# Worked mutants: a nanobody against the adapter protein ClpS

The target is the ATP-dependent Clp protease adapter protein ClpS from Cyanophyceae.

Target sequence: MGTSVIDKSSTSTVRKHAPRYKVLLHNDDFNPMEYVVQVLMQTIAGMTQPQAVNIMMETHNSGVGLVITCALEHAEFYAETLCNNGLTSTIEPDE

Starting binder, a nanobody, numbered sequentially along the chain: EVQLVESGGGLVQAGGSLRLSCVASGITVETGFLAWYRQPPGNERDWVATIWLDAPAYADSVKGRFTVSRDNAKNTLYLQMNSLEPEDTATYYCWDYYEDIWGQGTLVTVSS

The predicted pose of the binder on its target:
């Protein structure tokens, strides 16, 4: 039966399902579309130009675009970095 | 002066294919930032596809069915539409980002 009760720590079980957060980009009329694409590709690891164009076009046309869904710490970093580059970005929990 | 002229629209049955053309004058499609939009009856214009440099991008609703391309010698933008659905019924417009110019549109009707 092994040593008991350290395993009742719900932390280890719960950590299998770390909460996910959406990183959102909000439309602005001040940044050229090329710049938005460049910042997305520089900020998000592995992002391709077609992906960045898609996000930028979705943002332009719908007012908001989904950049990526990831763990909270990465989402905070991404949103902060996007904002530091002059874009408007927020995070919200992924339902 | 800058002009975009769409053509190729028409009536097609669901599952069919159609190719739209957008002939440009006053701008060069090779270096353009160009897009297709569509406006379903009674609705707002929706983005469909973009081509900038050699990197096409698509709205989720058309991925895998529509292909944007260009013919630089004819200064023409194309939209190849396959596996058409009634929900694709709309007036299709081409748009140039740099000049912020729209064509007059071409109507596509997909019947079931």
């Amino acid at each position: 039966m092994g040593t008991s009760v350290i395993d009742k720590s719900s932390t280890s079980t719960v950590r299998k399902h770390a909460p996910r957060y959406k990183v959102l980009l909000h439309n602005d009329d001040f940044n050229p579309m090329e710049y938005v694409v460049q910042v997305l590709m520089q900020t998000i690891a592995g992002m391709t130009q077609p992906q960045a164009v898609n996000i930028m076009m979705e943002t332009h046309n719908s007012g908001v675009g989904l950049v990526i869904t990831c763990a909270l710490e990465h989402a905070e970093f991404y949103a902060e970095t996007l904002c530091n580059n002059g874009l408007t970005s927020t995070i919200e929990p992924d339902e | 002066e800058v002009q975009l002229v769409e053509s190729g629209g028409g009536l097609v049955q669901a599952g069919g294919s159609l190719r739209l053309s957008c002939v440009a004058s006053g701008i060069t499609v090779e270096t353009g930032f160009l897009a297709w939009y569509r406006q379903p009856p009674g609705n707002e214009r929706d983005w469909v596809a973009t081509i900038w440099l050699d990197a096409p991008a698509y709205a989720d609703s058309v991925k895998g069915r529509f292909t944007v391309s260009r013919d630089n010698a004819k200064n023409t933008l194309y939209l190849q539409m396959n596996s058409l659905e009634p929900e694709d019924t709309a007036t299709y417009y081409c748009w140039d980002y740099y000049e912020d110019i729209w064509g007059q549109g071409t109507l596509v009707t997909v019947s079931s």

The structures here, and every effect on binding described, come from a structure prediction model, not from a laboratory test.

## 1. F33I + Y97F

Q: I'm planning to introduce F33I + Y97F into the starting design. What happens to predicted binding?

A: Predicted binding decreases, by a large margin, and the starting design remains the running best. F33 is in the binder's CDR1, where its ring lies against the target's M33 and M56. Y97 is in CDR3; its side chain hydrogen-bonds to the backbone of the target's M33 and also rests on that residue. With both replacements, the model no longer places the binder with confidence, so no new contacts can be read. The pair removes an aromatic ring and a hydroxyl together, and this mutant alone cannot say which loss matters more.

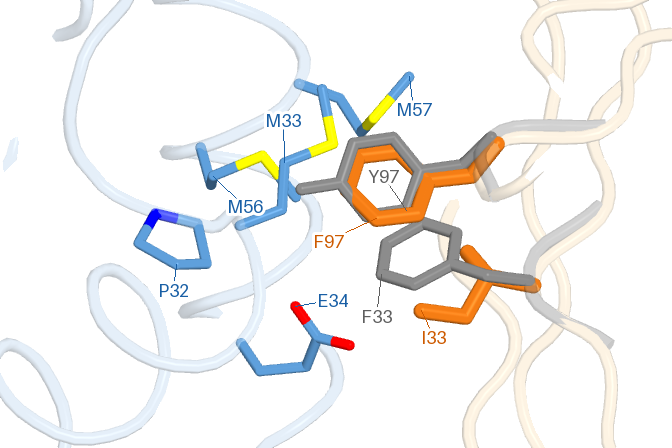
F33I + Y97F laid onto the earlier design's pose, with the old side chains in gray, the new ones in orange and target residues P32, M33, E34, M56 and M57 in blue. The close-ups each come from a single predicted structure, whose polar contacts are dashed; the discussion ignores those that don't recur across predictions.

## 2. F33Y

Q: If it isn't too much trouble, could you let me know whether F33Y is likely to hurt the interaction with the target?

A: Yes, it is predicted to hurt it badly, and the running best is unchanged. F33 sits against two methionines of the target, M33 and M56. Tyrosine keeps the aromatic ring and adds a hydroxyl, yet the model loses its confident placement of the binder. A likely reason is that the added polar group is poorly suited to such greasy surroundings.

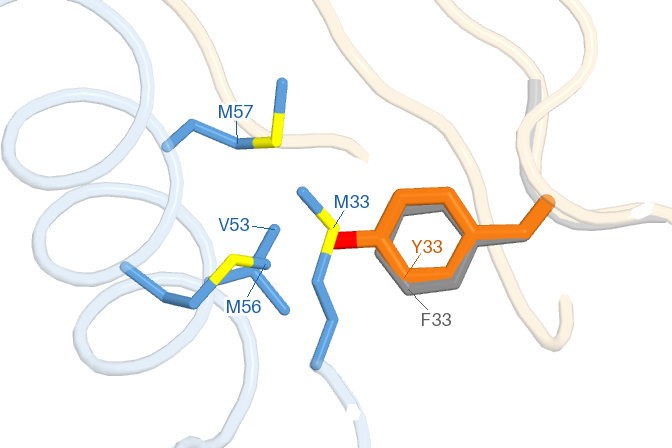
F33Y laid onto the earlier design's pose, with target residues M33, V53, M56 and M57.

## 3. Y97F

Q: Rank Y97F against the running best: which is predicted to bind the target more strongly?

A: The running best, still the starting design, is predicted to bind far more strongly. In it, the side chain of the binder's Y97 hydrogen-bonds to the backbone of the target's M33 while also lying against that residue. Phenylalanine keeps the ring but has no hydroxyl, so it cannot make that bond, and the modelled complex becomes uncertain. Since only the hydroxyl is removed, the inference is that this polar group matters a great deal in CDR3.

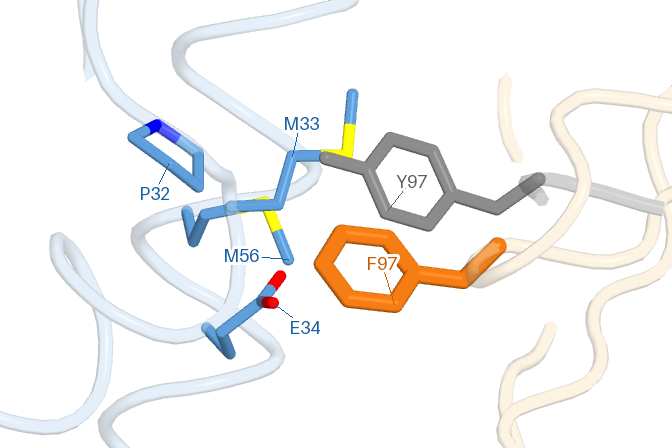
Y97F, with target residues P32, M33, E34 and M56.

## 4. Y97L

Q: Is this binder predicted to be a worse binder after Y97L than the running best is?

A: Yes, it is predicted to bind much worse, and the running best stays in place. The position is again the CDR3 tyrosine that bonds to the backbone of the target's M33. Leucine is greasy enough to sit near a methionine, but it has neither the hydroxyl nor the ring, and the model gives no trustworthy arrangement for it. The result is consistent with the hydrogen bond being something that greasy contact cannot replace.

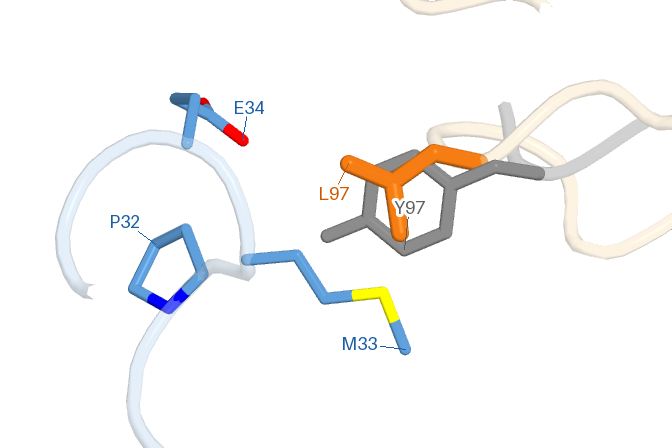
Y97L, with target residues P32, M33 and E34.

## 5. Y97F + Y98K

Q: Is the Y97F + Y98K variant predicted to be a poorer binder of the target than the running best?

A: Yes, a far poorer binder by prediction, so the running best does not change. Y97 bonds to the backbone of the target's M33, and its CDR3 neighbor Y98 hydrogen-bonds to the target's E34. The double mutant has no reliable predicted pose. A positively charged lysine might be expected to suit the acidic E34, but Y97F is already heavily damaging alone, so this mutant says little about lysine itself.

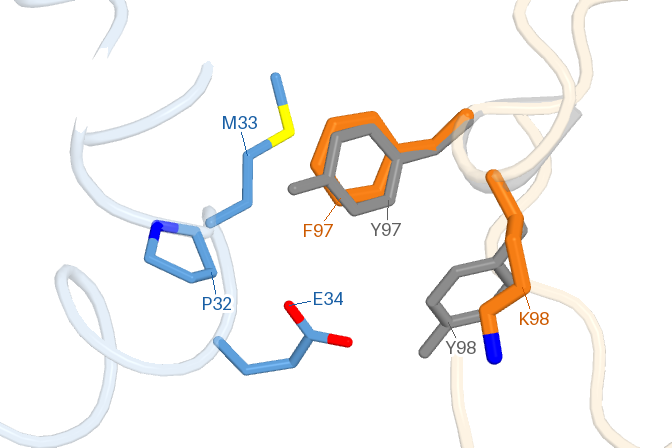
Y97F + Y98K laid onto the earlier design's pose, with target residues P32, M33 and E34.

## 6. Y98V

Q: Would Y98V be a gain or a loss for predicted binding to the target?

A: A loss, clear though not among the largest, and the running best is kept. Y98 in the binder's CDR3 hydrogen-bonds to the target's E34. The valine that replaces it holds no lasting contact with the target in the model. Valine's side chain is small and purely hydrocarbon, so it probably fails here because it offers an acidic residue no polar partner.

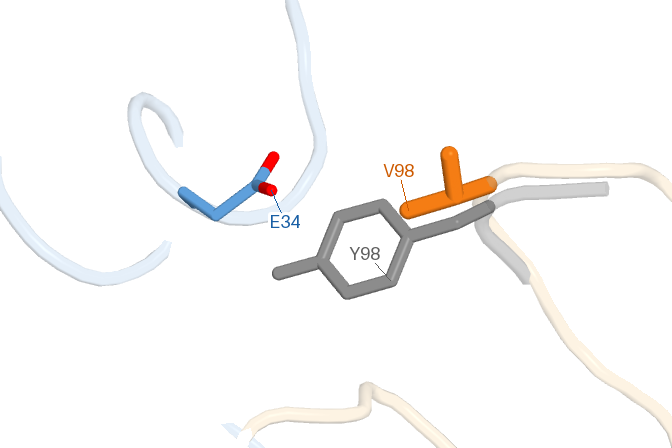
Y98V, with target residue E34.

## 7. W52G

Q: I'm planning to introduce W52G. What happens to predicted binding?

A: Predicted binding decreases sharply, and the starting design is still the running best. W52 belongs to CDR2 and covers the target's E34 and V37 with its broad ring system. Glycine has no side chain to put there, and the model cannot settle on a pose. The simplest inference is that too much contact surface disappears at once.

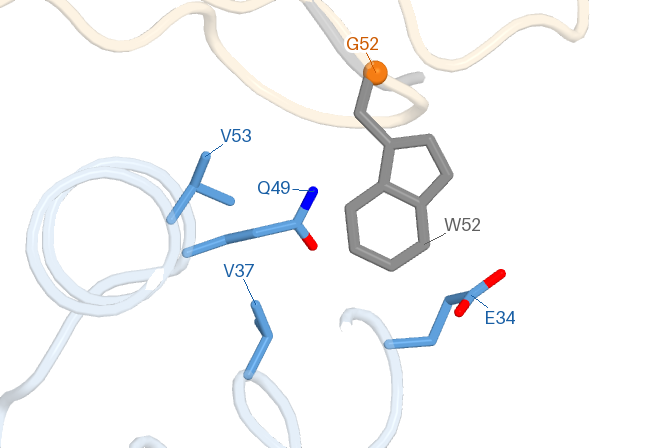
W52G laid onto the earlier design's pose, with target residues E34, V37, Q49 and V53.

## 8. P56T

Q: If it isn't too much trouble, could you let me know whether P56T is likely to hurt the interaction with the target?

A: No, it is predicted to help, and P56T is carried forward in the new running best. Position 56 is in CDR2, at the margin of the interface: proline makes only a glancing contact with the target's P50, and so does threonine. The one recorded gain is nearby, where the binder's T50 now also reaches the target's M57. That may contribute, but the contacts do not fully explain the improvement.

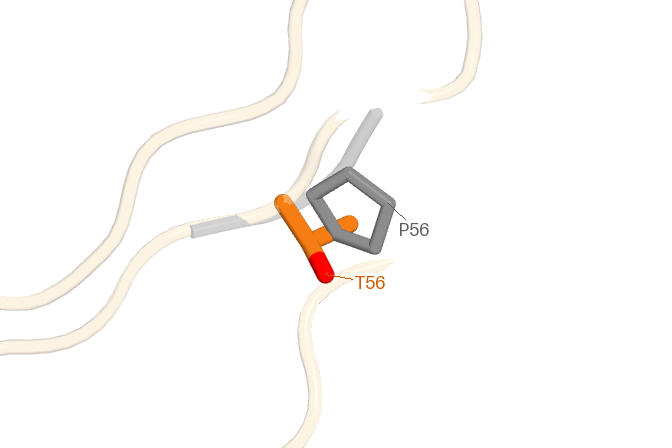
P56T, where no target residue is close enough to be drawn.

## 9. A35N + Y98H

Q: Rank A35N + Y98H against the running best: which is predicted to bind the target more strongly?

A: The variant is predicted to be stronger, and both replacements join the running best. Position 35, in CDR1, only grazes the target's M57 before and after. At position 98, histidine keeps the hydrogen bond to the target's E34, although it gives up the tyrosine's packing against that residue. Meanwhile the binder's F33 gains contact with E34. Histidine, being polar, plausibly suits this acidic spot, but the two replacements arrive together and the gain cannot be assigned to either.

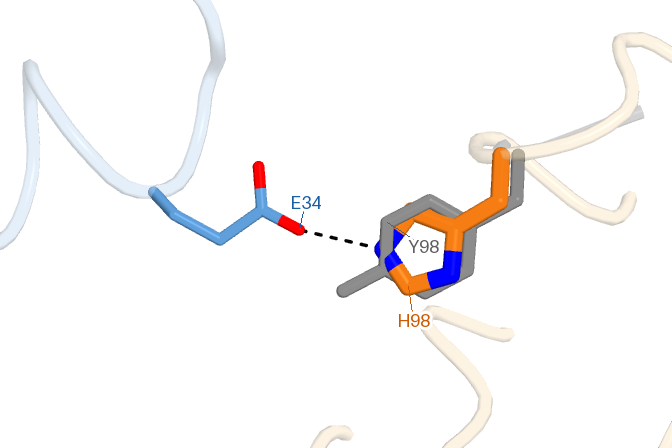
Y98H from the A35N + Y98H mutant, with target residue E34.

## 10. A57Q

Q: Is this binder predicted to be a worse binder after A57Q than the running best is?

A: Yes, it is predicted to bind far worse, and the running best is retained. A57, in CDR2, fits its small methyl group against the target's V53 and N54. Glutamine is much longer and polar, and the modelled complex is no longer dependable. The likely trouble is size: a contact made by so small a residue may leave little room for a long one.

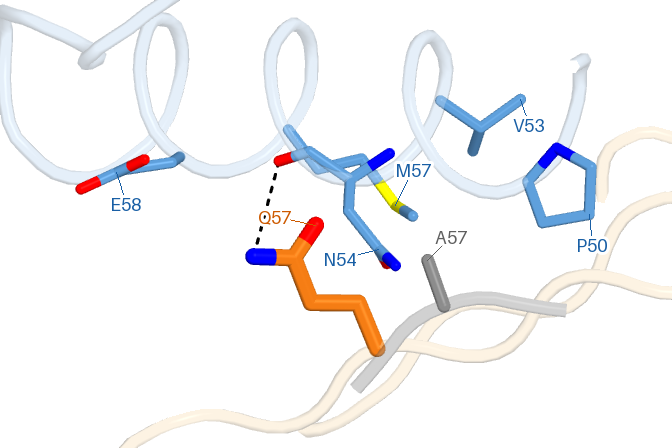
A57Q, with target residues P50, V53, N54, M57 and E58.

## 11. L53M

Q: Is the L53M variant predicted to be a poorer binder of the target than the running best?

A: No, it is predicted to be an equivalent binder, and the replacement is not carried forward. L53 is a CDR2 residue that just brushes the target's Q49, and methionine does the same. Both side chains are greasy and similar in size, so little changes at a position that contributes little contact.

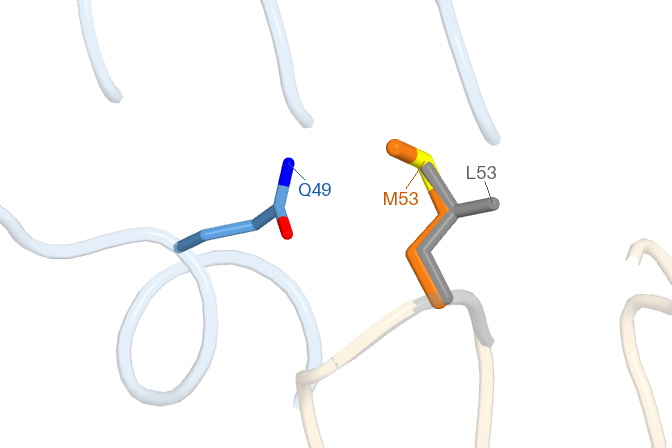
L53M, with target residue Q49.

## 12. T50I

Q: Would T50I be a gain or a loss for predicted binding to the target?

A: A loss, and a large one, so the running best stands. T50, in CDR2, touches the target's V53 and M57, and isoleucine touches the same two residues. The damage shows elsewhere: the binder's Y37 loses its packing on N61, A55 loses P50, and W95 loses M33. Isoleucine is bulkier than threonine and lacks its hydroxyl; the extra bulk may disturb how the rest of the binder settles.

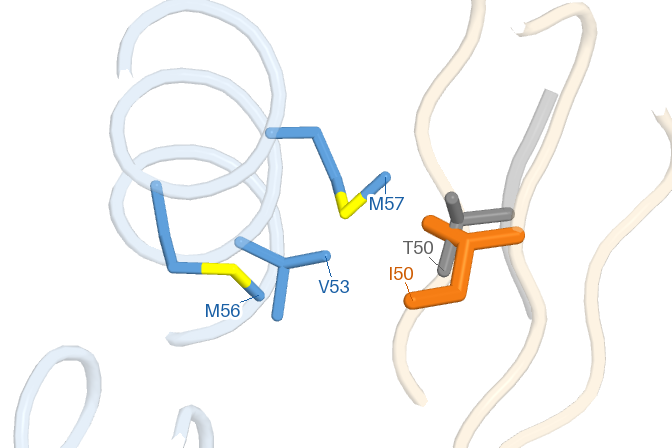
T50I, with target residues V53, M56 and M57.

## 13. F33W

Q: I'm planning to introduce F33W. What happens to predicted binding?

A: Predicted binding increases, and F33W is carried forward in the new running best. Before the change, the CDR1 phenylalanine lies against the target's M33, E34 and M56. Tryptophan keeps all three and adds V37, V53 and M57. The binder's W52 also gains Q49, while W95 gives up its packing on M33. The larger aromatic surface probably covers this greasy patch more fully, outweighing the lost contact.

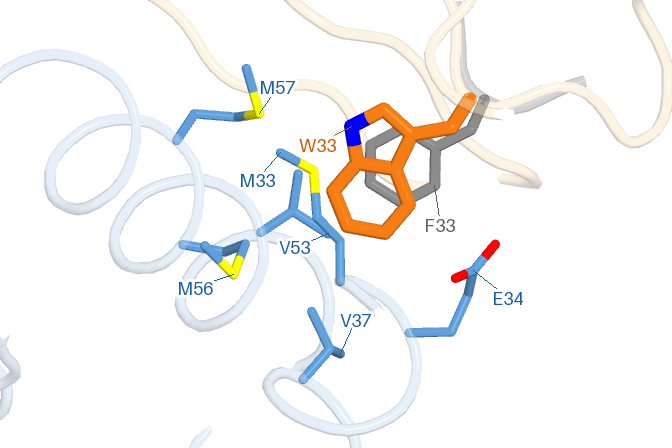
F33W, with target residues M33, E34, V37, V53, M56 and M57.

## 14. T50I + H98L

Q: If it isn't too much trouble, could you let me know whether T50I + H98L is likely to hurt the interaction with the target?

A: Yes, it is predicted to hurt it severely, and the running best remains. T50 packs against the target's V53 and M57, while H98 hydrogen-bonds to the target's E34. The model offers no credible pose for the double mutant. Leucine cannot form H98's hydrogen bond, but T50I was strongly unfavorable alone in the previous running best, so the share due to H98L stays unknown.

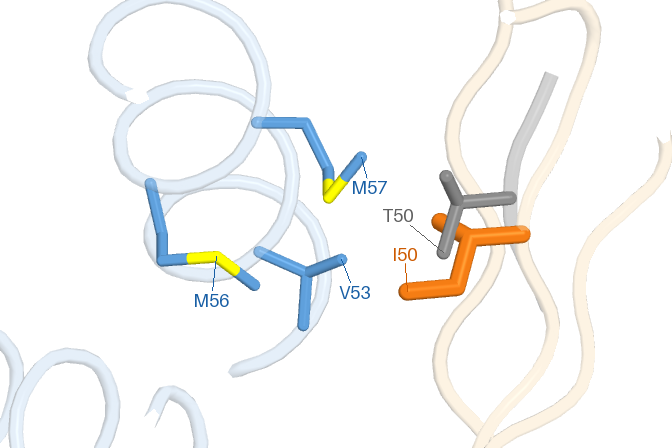
T50I from the T50I + H98L mutant, with target residues V53, M56 and M57.

## 15. T50L

Q: Rank T50L against the running best: which is predicted to bind the target more strongly?

A: The running best is predicted to bind much more strongly, so it is kept. Leucine still meets the target's V53 and M57, as threonine does. There are even gains: the binder's D54 forms a hydrogen bond to Q49 and packs against P50, and the backbone of T56 hydrogen-bonds to N54. Yet W33 loses V37, V53 and M57. As with isoleucine, the bulkier side chain may be crowding its surroundings, here at the expense of the tryptophan.

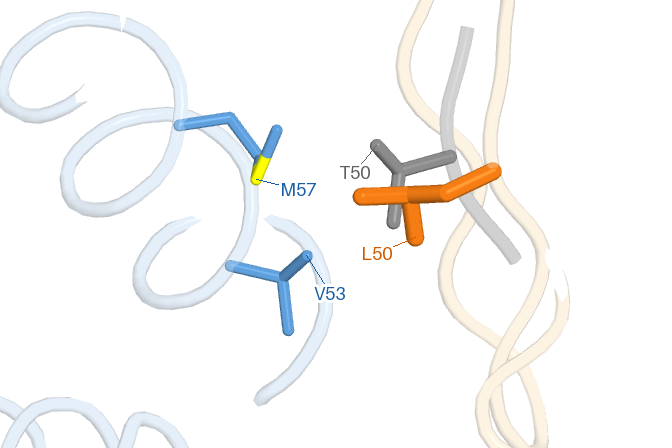
T50L, with target residues V53 and M57.

## 16. W95L

Q: Is this binder predicted to be a worse binder after W95L than the running best is?

A: Yes, it is predicted to bind far worse, and the running best is unchanged. W95, in CDR3, makes only slight contact with the target's M33 and H60, and leucine makes none that lasts. The wider losses are more telling: T50 no longer packs on V53, and Y97 loses its hydrogen bond to the backbone of M33. Leucine is smaller and not aromatic, so W95 may matter mainly by supporting its neighbors.

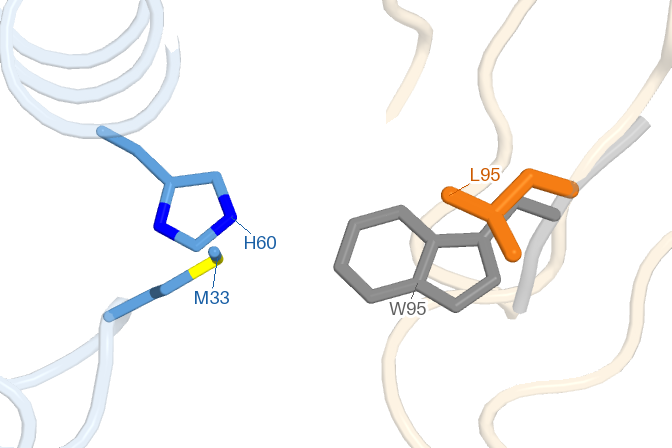
W95L, with target residues M33 and H60.

## The final design

The overall best is the starting design with F33W + A35N + P56T + Y98H, predicted to bind far better than the start.

Final binder sequence: EVQLVESGGGLVQAGGSLRLSCVASGITVETGWLNWYRQPPGNERDWVATIWLDATAYADSVKGRFTVSRDNAKNTLYLQMNSLEPEDTATYYCWDYHEDIWGQGTLVTVSS

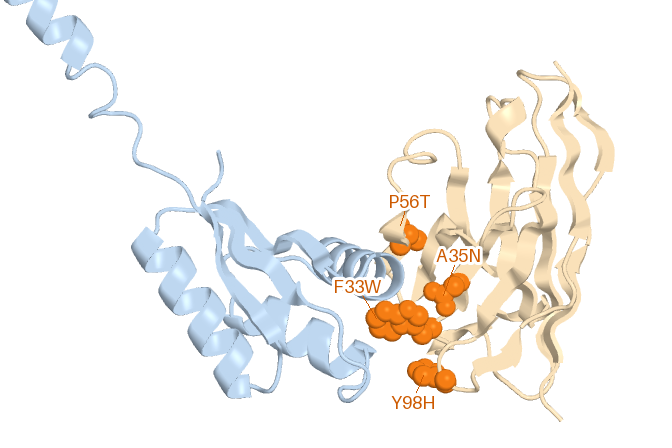
The whole final complex, with the target in pale blue, the binder in pale orange and the side chains that differ from the start as orange spheres.

## What this target wants from a binder

The predictions favor a broad aromatic side chain at binder position 33, facing the target's greasy patch of M33, V37, V53, M56 and M57. Tryptophan does best there and tyrosine badly; isoleucine was seen only alongside a damaging partner. Tryptophan is also favored at 52, against E34 and Q49, and at 95, where its value seems to lie largely in supporting other contacts.

Position 97 calls for tyrosine, whose side chain bonds to the backbone of M33; neither phenylalanine nor leucine substitutes. Position 98 favors a side chain that can hydrogen-bond to E34. Tyrosine and histidine both do so, and valine loses out. Histidine's advantage is unproven because it came with A35N, and lysine and leucine were never tested alone.

In CDR2, the predictions favor compact residues where the binder meets V53: threonine at 50 and alanine at 57. Bulkier greasy replacements at 50, or a long polar one at 57, are best avoided. Positions 53 and 56 touch the target only lightly, so contacts are a weak guide there: one replacement was neutral, the other helpful.

Y37, W47, A55 and Y58 also contact the target but were not varied, so their preferences remain open. So does that of the binder's D60, which sits near the target's E58 with the same negative charge, a pairing that general chemistry would advise against.